Shaping a nanobody against a sulfur relay protein

How can one binder cover greasy side chains while also satisfying the exposed backbone of a strand and nearby polar loops? This site on the DsrE/DsrF/TusD sulfur relay family protein of Teredinibacter turnerae presents all three. Every structure and binding effect here is computed, and only experiments could confirm them.

Target: MRFLVSINAAPESATAQTSLEFTERLLQANHTITLLFFYADGVRNADSGSAISARWAALISQYSLTALCCSNSAAEHALTSAGSLTAGFEIGGIAQLTTTAAVDAERCVTFGTRTGHAAL

Starting nanobody: QVQLQESGGGLVQAGGSLRLSCTTSGLSESPLVDSWFRQAPGEEREFVGAIIIVTGETDYADSVKGRFTISRDNAKNTFYLQMNSLKTEDTAVYYCAALDKIFGDIDIMEIYWGQGTQVTVSS

The predicted pose of the binder on its target:
Amino acid sequence: MRFLVSINAAPESATAQTSLEFTERLLQANHTITLLFFYADGVRNADSGSAISARWAALISQYSLTALCCSNSAAEHALTSAGSLTAGFEIGGIAQLTTTAAVDAERCVTFGTRTGHAAL
Amino acid sequence: QVQLQESGGGLVQAGGSLRLSCTTSGLSESPLVDSWFRQAPGEEREFVGAIIIVTGETDYADSVKGRFTISRDNAKNTFYLQMNSLKTEDTAVYYCAALDKIFGDIDIMEIYWGQGTQVTVSS
């Protein structure tokens, strides 16, 4: 099954950890990740200074994944400077997110804060 | 019961302007992306522009950058496509689409489509 996974969870959060584990489980179950999309605070998972970035880079390399950080979010977090963006992550736009959701992915999952809700 | 309905399409001369509206109902409290696509006869549906609602970040197809602008009116559950400096190659059926979140054991996203509105640009 082809999955789109979007992530708006800061790297220090339990949700970011869960998103990585979920992605790994999908790949081990022979599913395809058509896009990993990081936006807002989620782009910090690609910061070379974050501990989780190396784990993402390993998955991206092992499975030849497409992992995009939203361009404005990446710029706001200073990830457009040389050496700041972990190898394997790319800068991409909302066009790729939206087009993937519209025409390519069979299942779309999202990890991040549930805006407008207290907590589950 | 999610519904999207476009309005504001029509015939316009090249160089003119139109504003499309998409009125929405049944979306969650936390939609992710509002977007516009278009399809000319015999062509695939193509991306026009989108906005990430929580951040306000926008992106547009290169063919429309600087001419088209997406905006929202949360009070009316409506988002817009302002189209300026229209060209004959902008002639197409325009579709609004919303990428919405559905909360559950695992949070998912689903895309919902409007029915389309015709825009015709004459020279």

Numbering is sequential along each chain, not an antibody scheme. The binder's CDR2 loop lies near target Y39, N72 and I94, while CDR3 follows the target strand around C108. Each design mutates the best binder so far, called the parent sequence.

What does T58V+G104N do? In CDR2, T58 grazes target I94; in CDR3, the G104 backbone hydrogen-bonds to target R114.

Result: Computed binding goes down. N104 has no steady contact, and binder K101, F103 and I106 lose packing. Neither mutation can be blamed separately.

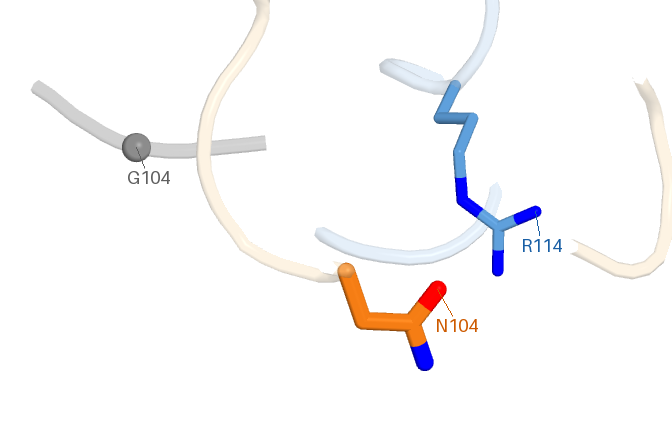
G104N near target R114, with old side chains gray, new ones orange and target residues blue. Throughout, dashed lines are the polar contacts of just the one model drawn; the text counts only contacts that most of the models share.

What about I102G+M109A in CDR3? I102 has no steady contact, while M109 pairs backbones with target C108 and packs against L4, S6 and C108 through T110.

Result: A predicted gain makes this the parent sequence. A109 keeps only the C108 contacts, and binder K101 gains a hydrogen bond to target G112. Methionine's bulk appears unnecessary.

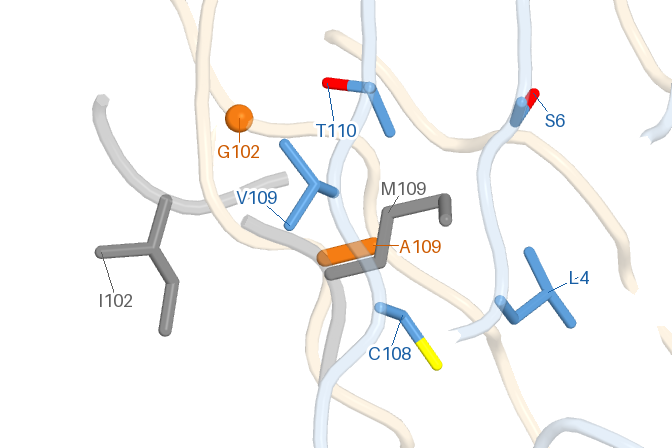
I102G+M109A with target L4, S6 and C108.

Does G104H+D105E matter? G104 now only brushes target G112, with which D105 shares a backbone hydrogen bond.

Result: Predicted affinity is about level, so neither is kept. E105 retains that bond and adds others to target T15 and T113, without evident benefit.

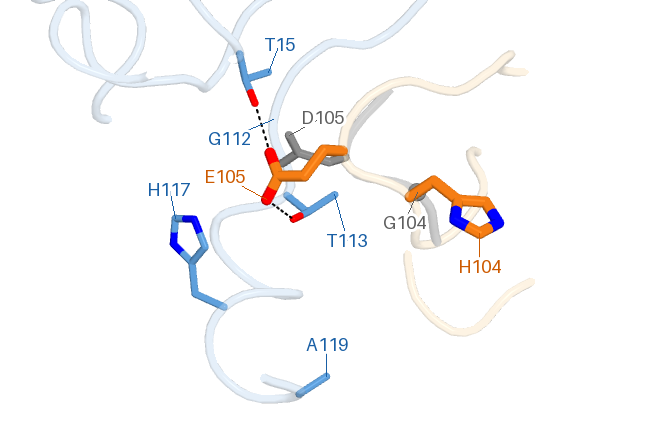
G104H+D105E with target T15, G112 and T113.

How does I106L+D107S+A109V fare? I106 rests on target F111, while D107 and A109 pair with the backbones of target T110 and C108.

Result: The predicted loss is large. Pairing survives, but S107 lacks a second bond to T110. Branched V109 touches more of the strand and may crowd it.

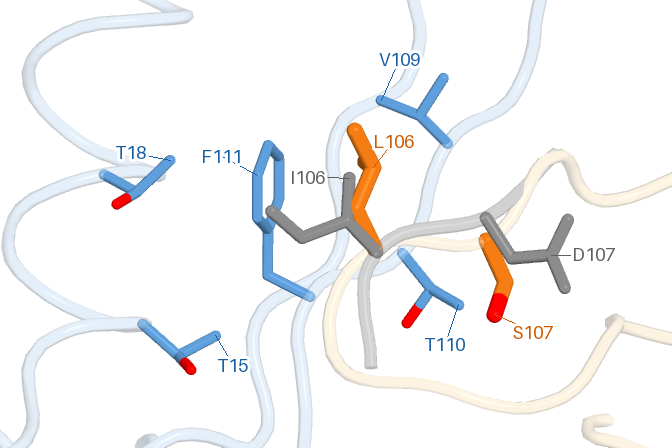
I106L+D107S with target T110 and F111.

What follows from T55L+E57D+D105P? T55 skims target Y39 and A40, E57 hydrogen-bonds to target S71 and N72, and D105 pairs with target G112.

Result: The set is predicted to be tolerated, but is not adopted. L55 packs against Y39 and A40, perhaps offsetting the shorter D57, which holds only N72.

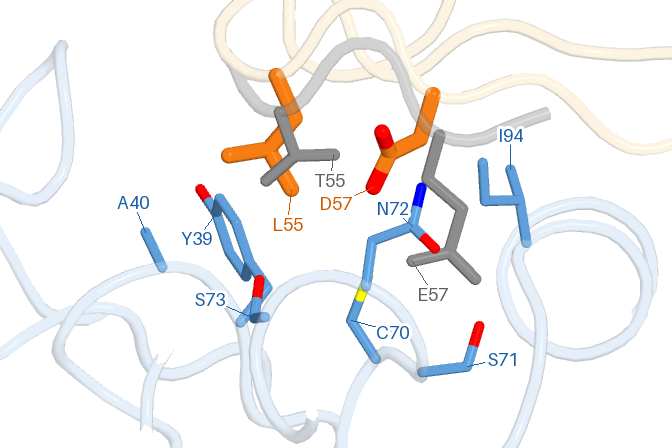
T55L+E57D with target Y39, A40, S71 and N72.

And E57Y+D105S? Besides its hydrogen bonds, E57 lies against target C70 and I94; D105 meets target G112.

Result: Predicted affinity decreases sharply. Y57 reaches target E76 but gives up the bonds to S71 and N72, suggesting that a ring fits poorly here. S105 preserves the backbone bond.

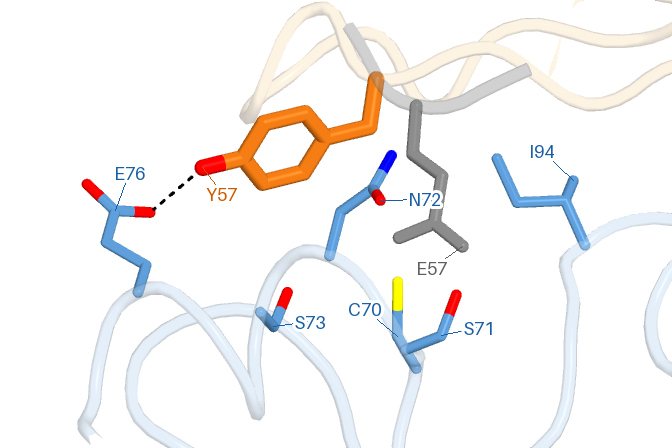
E57Y with target S71, N72 and E76.

What happens with G104K+D105L, at the two positions beside target G112?

Result: Computed binding hardly moves, and the parent sequence stays. L105 keeps the backbone bond and touches target T113. A bond made by backbone probably explains why such different side chains fit.

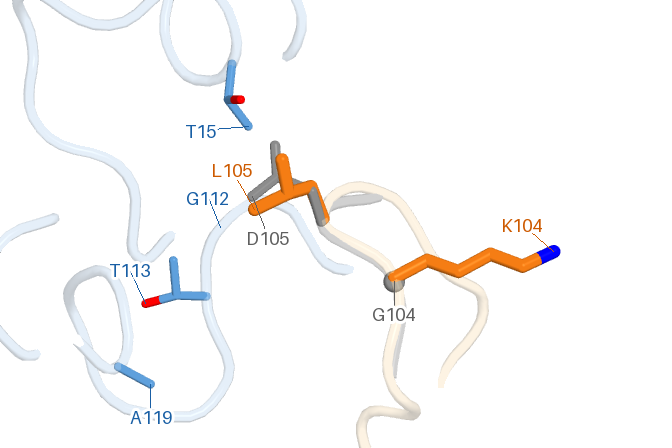
G104K+D105L with target G112 and T113.

How about V54Y+D105L? V54 sits against target Y39, and D105 against target G112.

Result: This pair is predicted to be damaging. Y54 scarcely meets Y39. Since D105L is tolerated in the previous design, the bulky tyrosine is the likelier cause.

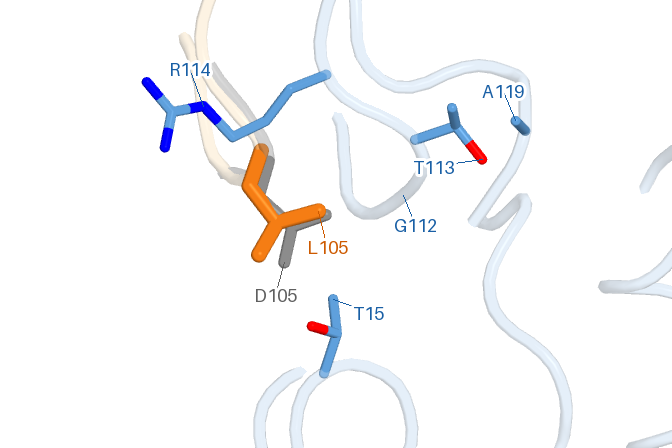
D105L with target G112 and T113.

What does L99F+I108V change? In CDR3, L99 contacts target A101 and I108 contacts target R107.

Result: Predicted affinity decreases. F99 additionally reaches target L4 and C108, while V108 nearly loses R107. Either an oversized ring or the shortened side chain could be responsible.

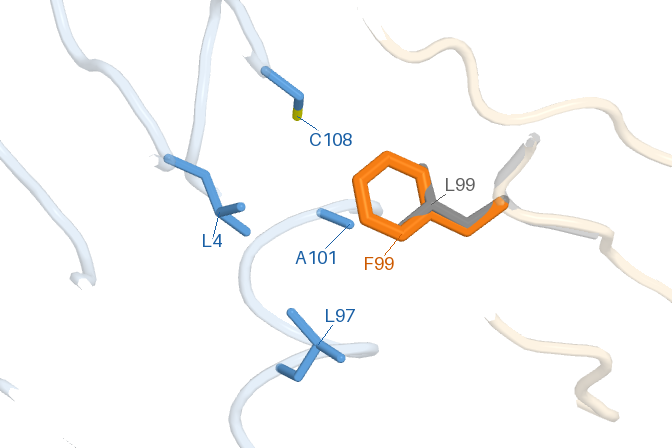
L99F with target L4, A101 and C108.

Does S30N+G104N make a difference? S30, in CDR1, leans on target R114, and G104 grazes target G112.

Result: There is little predicted change, and neither is carried forward. Both asparagines reproduce the contacts they replace.

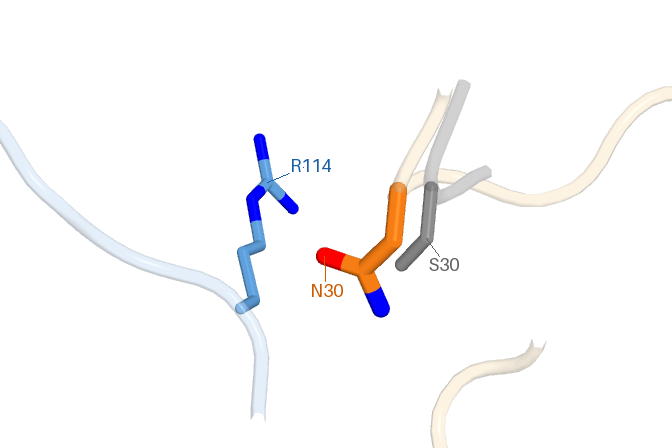
S30N beside target R114.

What comes of T55P+T58A+G104N? All three residues touch only lightly: T55 near target C70 and N72, T58 near I94, and G104 near G112.

Result: Computed binding goes up, giving a new parent sequence. P55 nestles against C70 and N72, and binder F47 reaches target T99. Better packing at 55 may contribute, though its effect is not isolated.

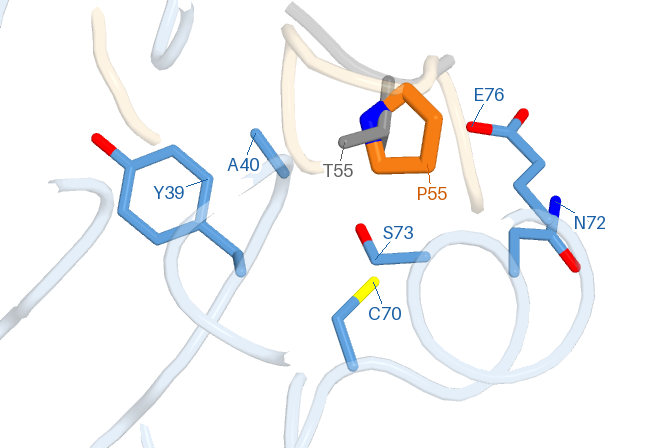
T55P with target C70 and N72.

How does this parent respond to N104G+A109K? N104 brushes target G112, and A109 pairs with target C108.

Result: Computed binding drops steeply. The pairing remains, but binder F47, L99 and K101 lose contacts. Glycine at 104 serves in earlier parents, so the long, charged lysine is the likelier problem.

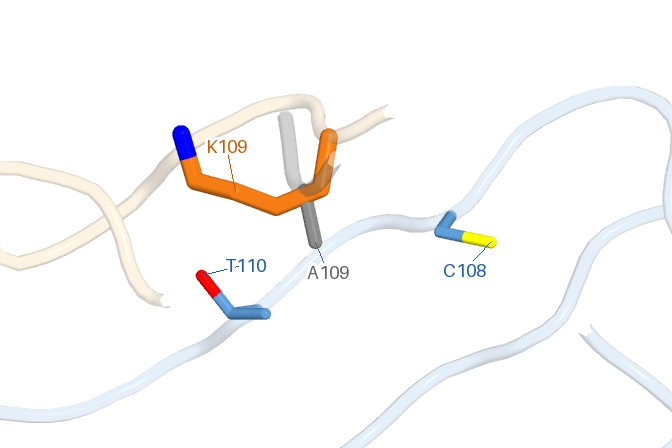
A109K with target C108 and T110.

What about E29S+D105P? In CDR1, E29 forms a salt bridge with target R114; D105 touches target G112 and T113.

Result: The pair is predicted to be tolerated and is left behind. P105 keeps the backbone bond to G112, and the lost salt bridge seems dispensable.

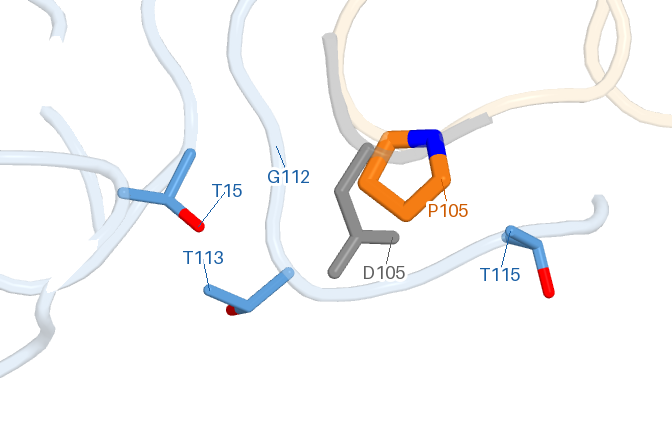
D105P with target G112 and T113.

And E29I+D59S? E29 again starts on target R114, while D59, in CDR2, lies against target I94.

Result: Predicted affinity holds steady, as does the parent sequence. S59 still covers I94, and losing the salt bridge again appears to cost little.

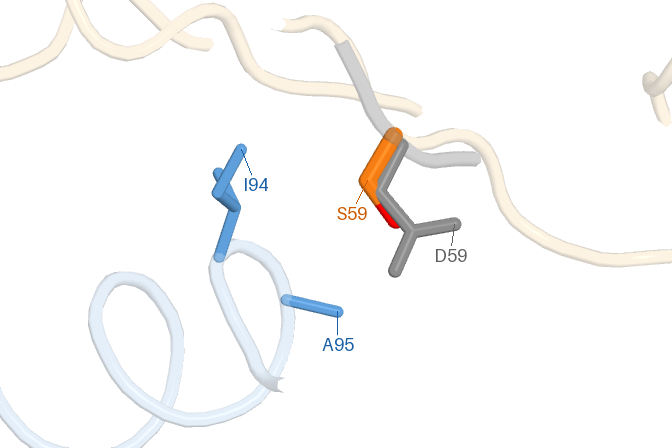
D59S with target I94 and A95.

What does E57D+D107L do? E57 hydrogen-bonds to target S71 and N72, and D107 bonds twice to target T110.

Result: It brings a large predicted loss. D57 misses S71, and L107 keeps only the backbone pairing. E57D is tolerated earlier in different company, which points tentatively to D107L.

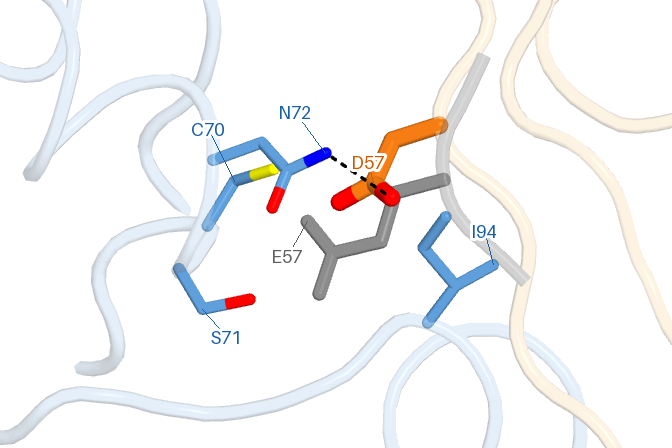
E57D with target S71, N72 and I94.

How does I52V+D59Y fare? I52, in CDR2, fits against target F37, Y39 and I94, and D59 also touches I94.

Result: Computed binding falls greatly. Both new residues contact only I94, and binder F47 leaves target T98 and T99. Valine may underfill the hydrophobic patch, or tyrosine may displace its neighbours.

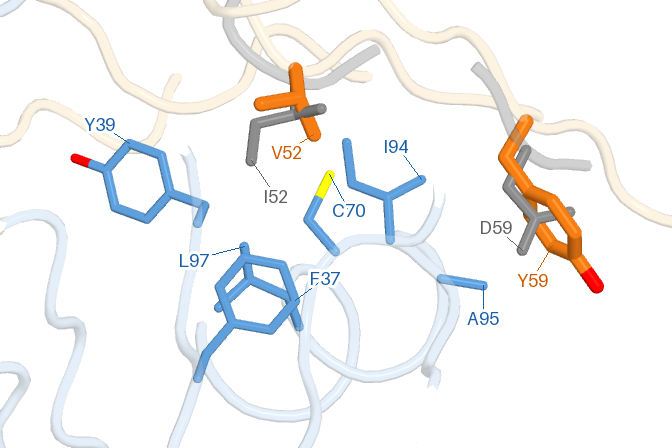
I52V+D59Y with target F37, Y39 and I94.

What follows from S35P+I111N? S35, in CDR1, grazes target T98, and I111, in CDR3, covers target A102.

Result: The pair is predicted to be severely damaging. P35 packs against T98 and N111 bonds to the backbone of target A101 and A102, but the binder shifts and loses its bonds to target G112. Proline's rigidity or the loss of a greasy contact could explain this.

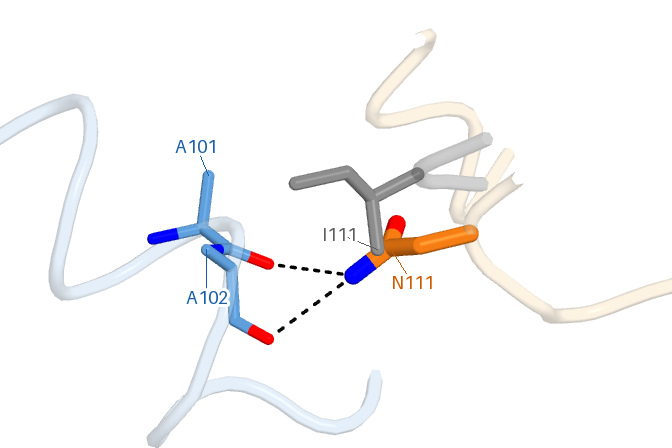
I111N with target A101 and A102.

What happens with I52M+P55L? I52 occupies the patch of target F37, Y39 and I94, and P55 rests on target C70 and N72.

Result: Predicted affinity increases, and both mutations are kept. M52 retains Y39 and I94, L55 covers target Y39 and A40, and the backbones of binder L55 and G56 bond to N72. Flexible hydrophobic side chains may let CDR2 settle more closely.

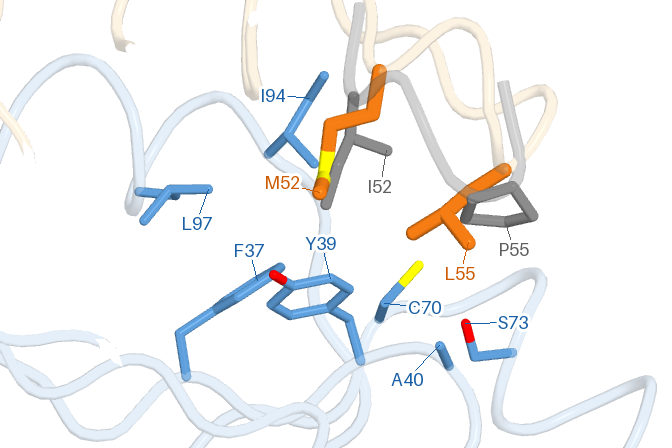
I52M+P55L with target Y39, A40 and I94.

This design is the best overall, a large predicted gain over the start, and carries I52M+T55L+T58A+I102G+G104N+M109A.

Final sequence: QVQLQESGGGLVQAGGSLRLSCTTSGLSESPLVDSWFRQAPGEEREFVGAIMIVLGEADYADSVKGRFTISRDNAKNTFYLQMNSLKTEDTAVYYCAALDKGFNDIDIAEIYWGQGTQVTVSS

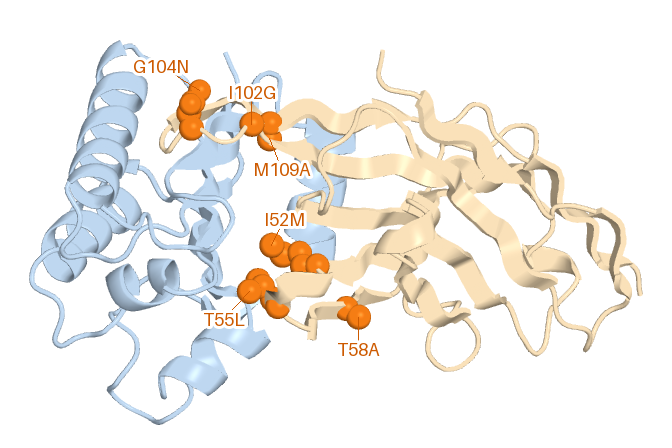
The final complex, with the target pale blue, the binder pale orange and changed side chains as orange spheres.

The predictions favor a CDR3 whose backbone pairs with target G112, T110 and C108 through binder positions 105, 107 and 109, with aspartate at 107 and a small alanine at 109. In CDR2, they favor sizeable aliphatic side chains at 52 and 55 over target Y39, A40 and I94, and glutamate at 57 reaching target S71 and N72. Hydrophobic binder F37, F47, L99, I111 and W113 cover the target helix from A95 to A102. Binder positions 29, 104 and 105 appear permissive.

Because mutations come in groups, the warnings are inferences: avoid aromatic rings at binder 54, 57, 59 and 99, valine or lysine at 109, replacing D107, and combining proline at 35 with a polar residue at 111.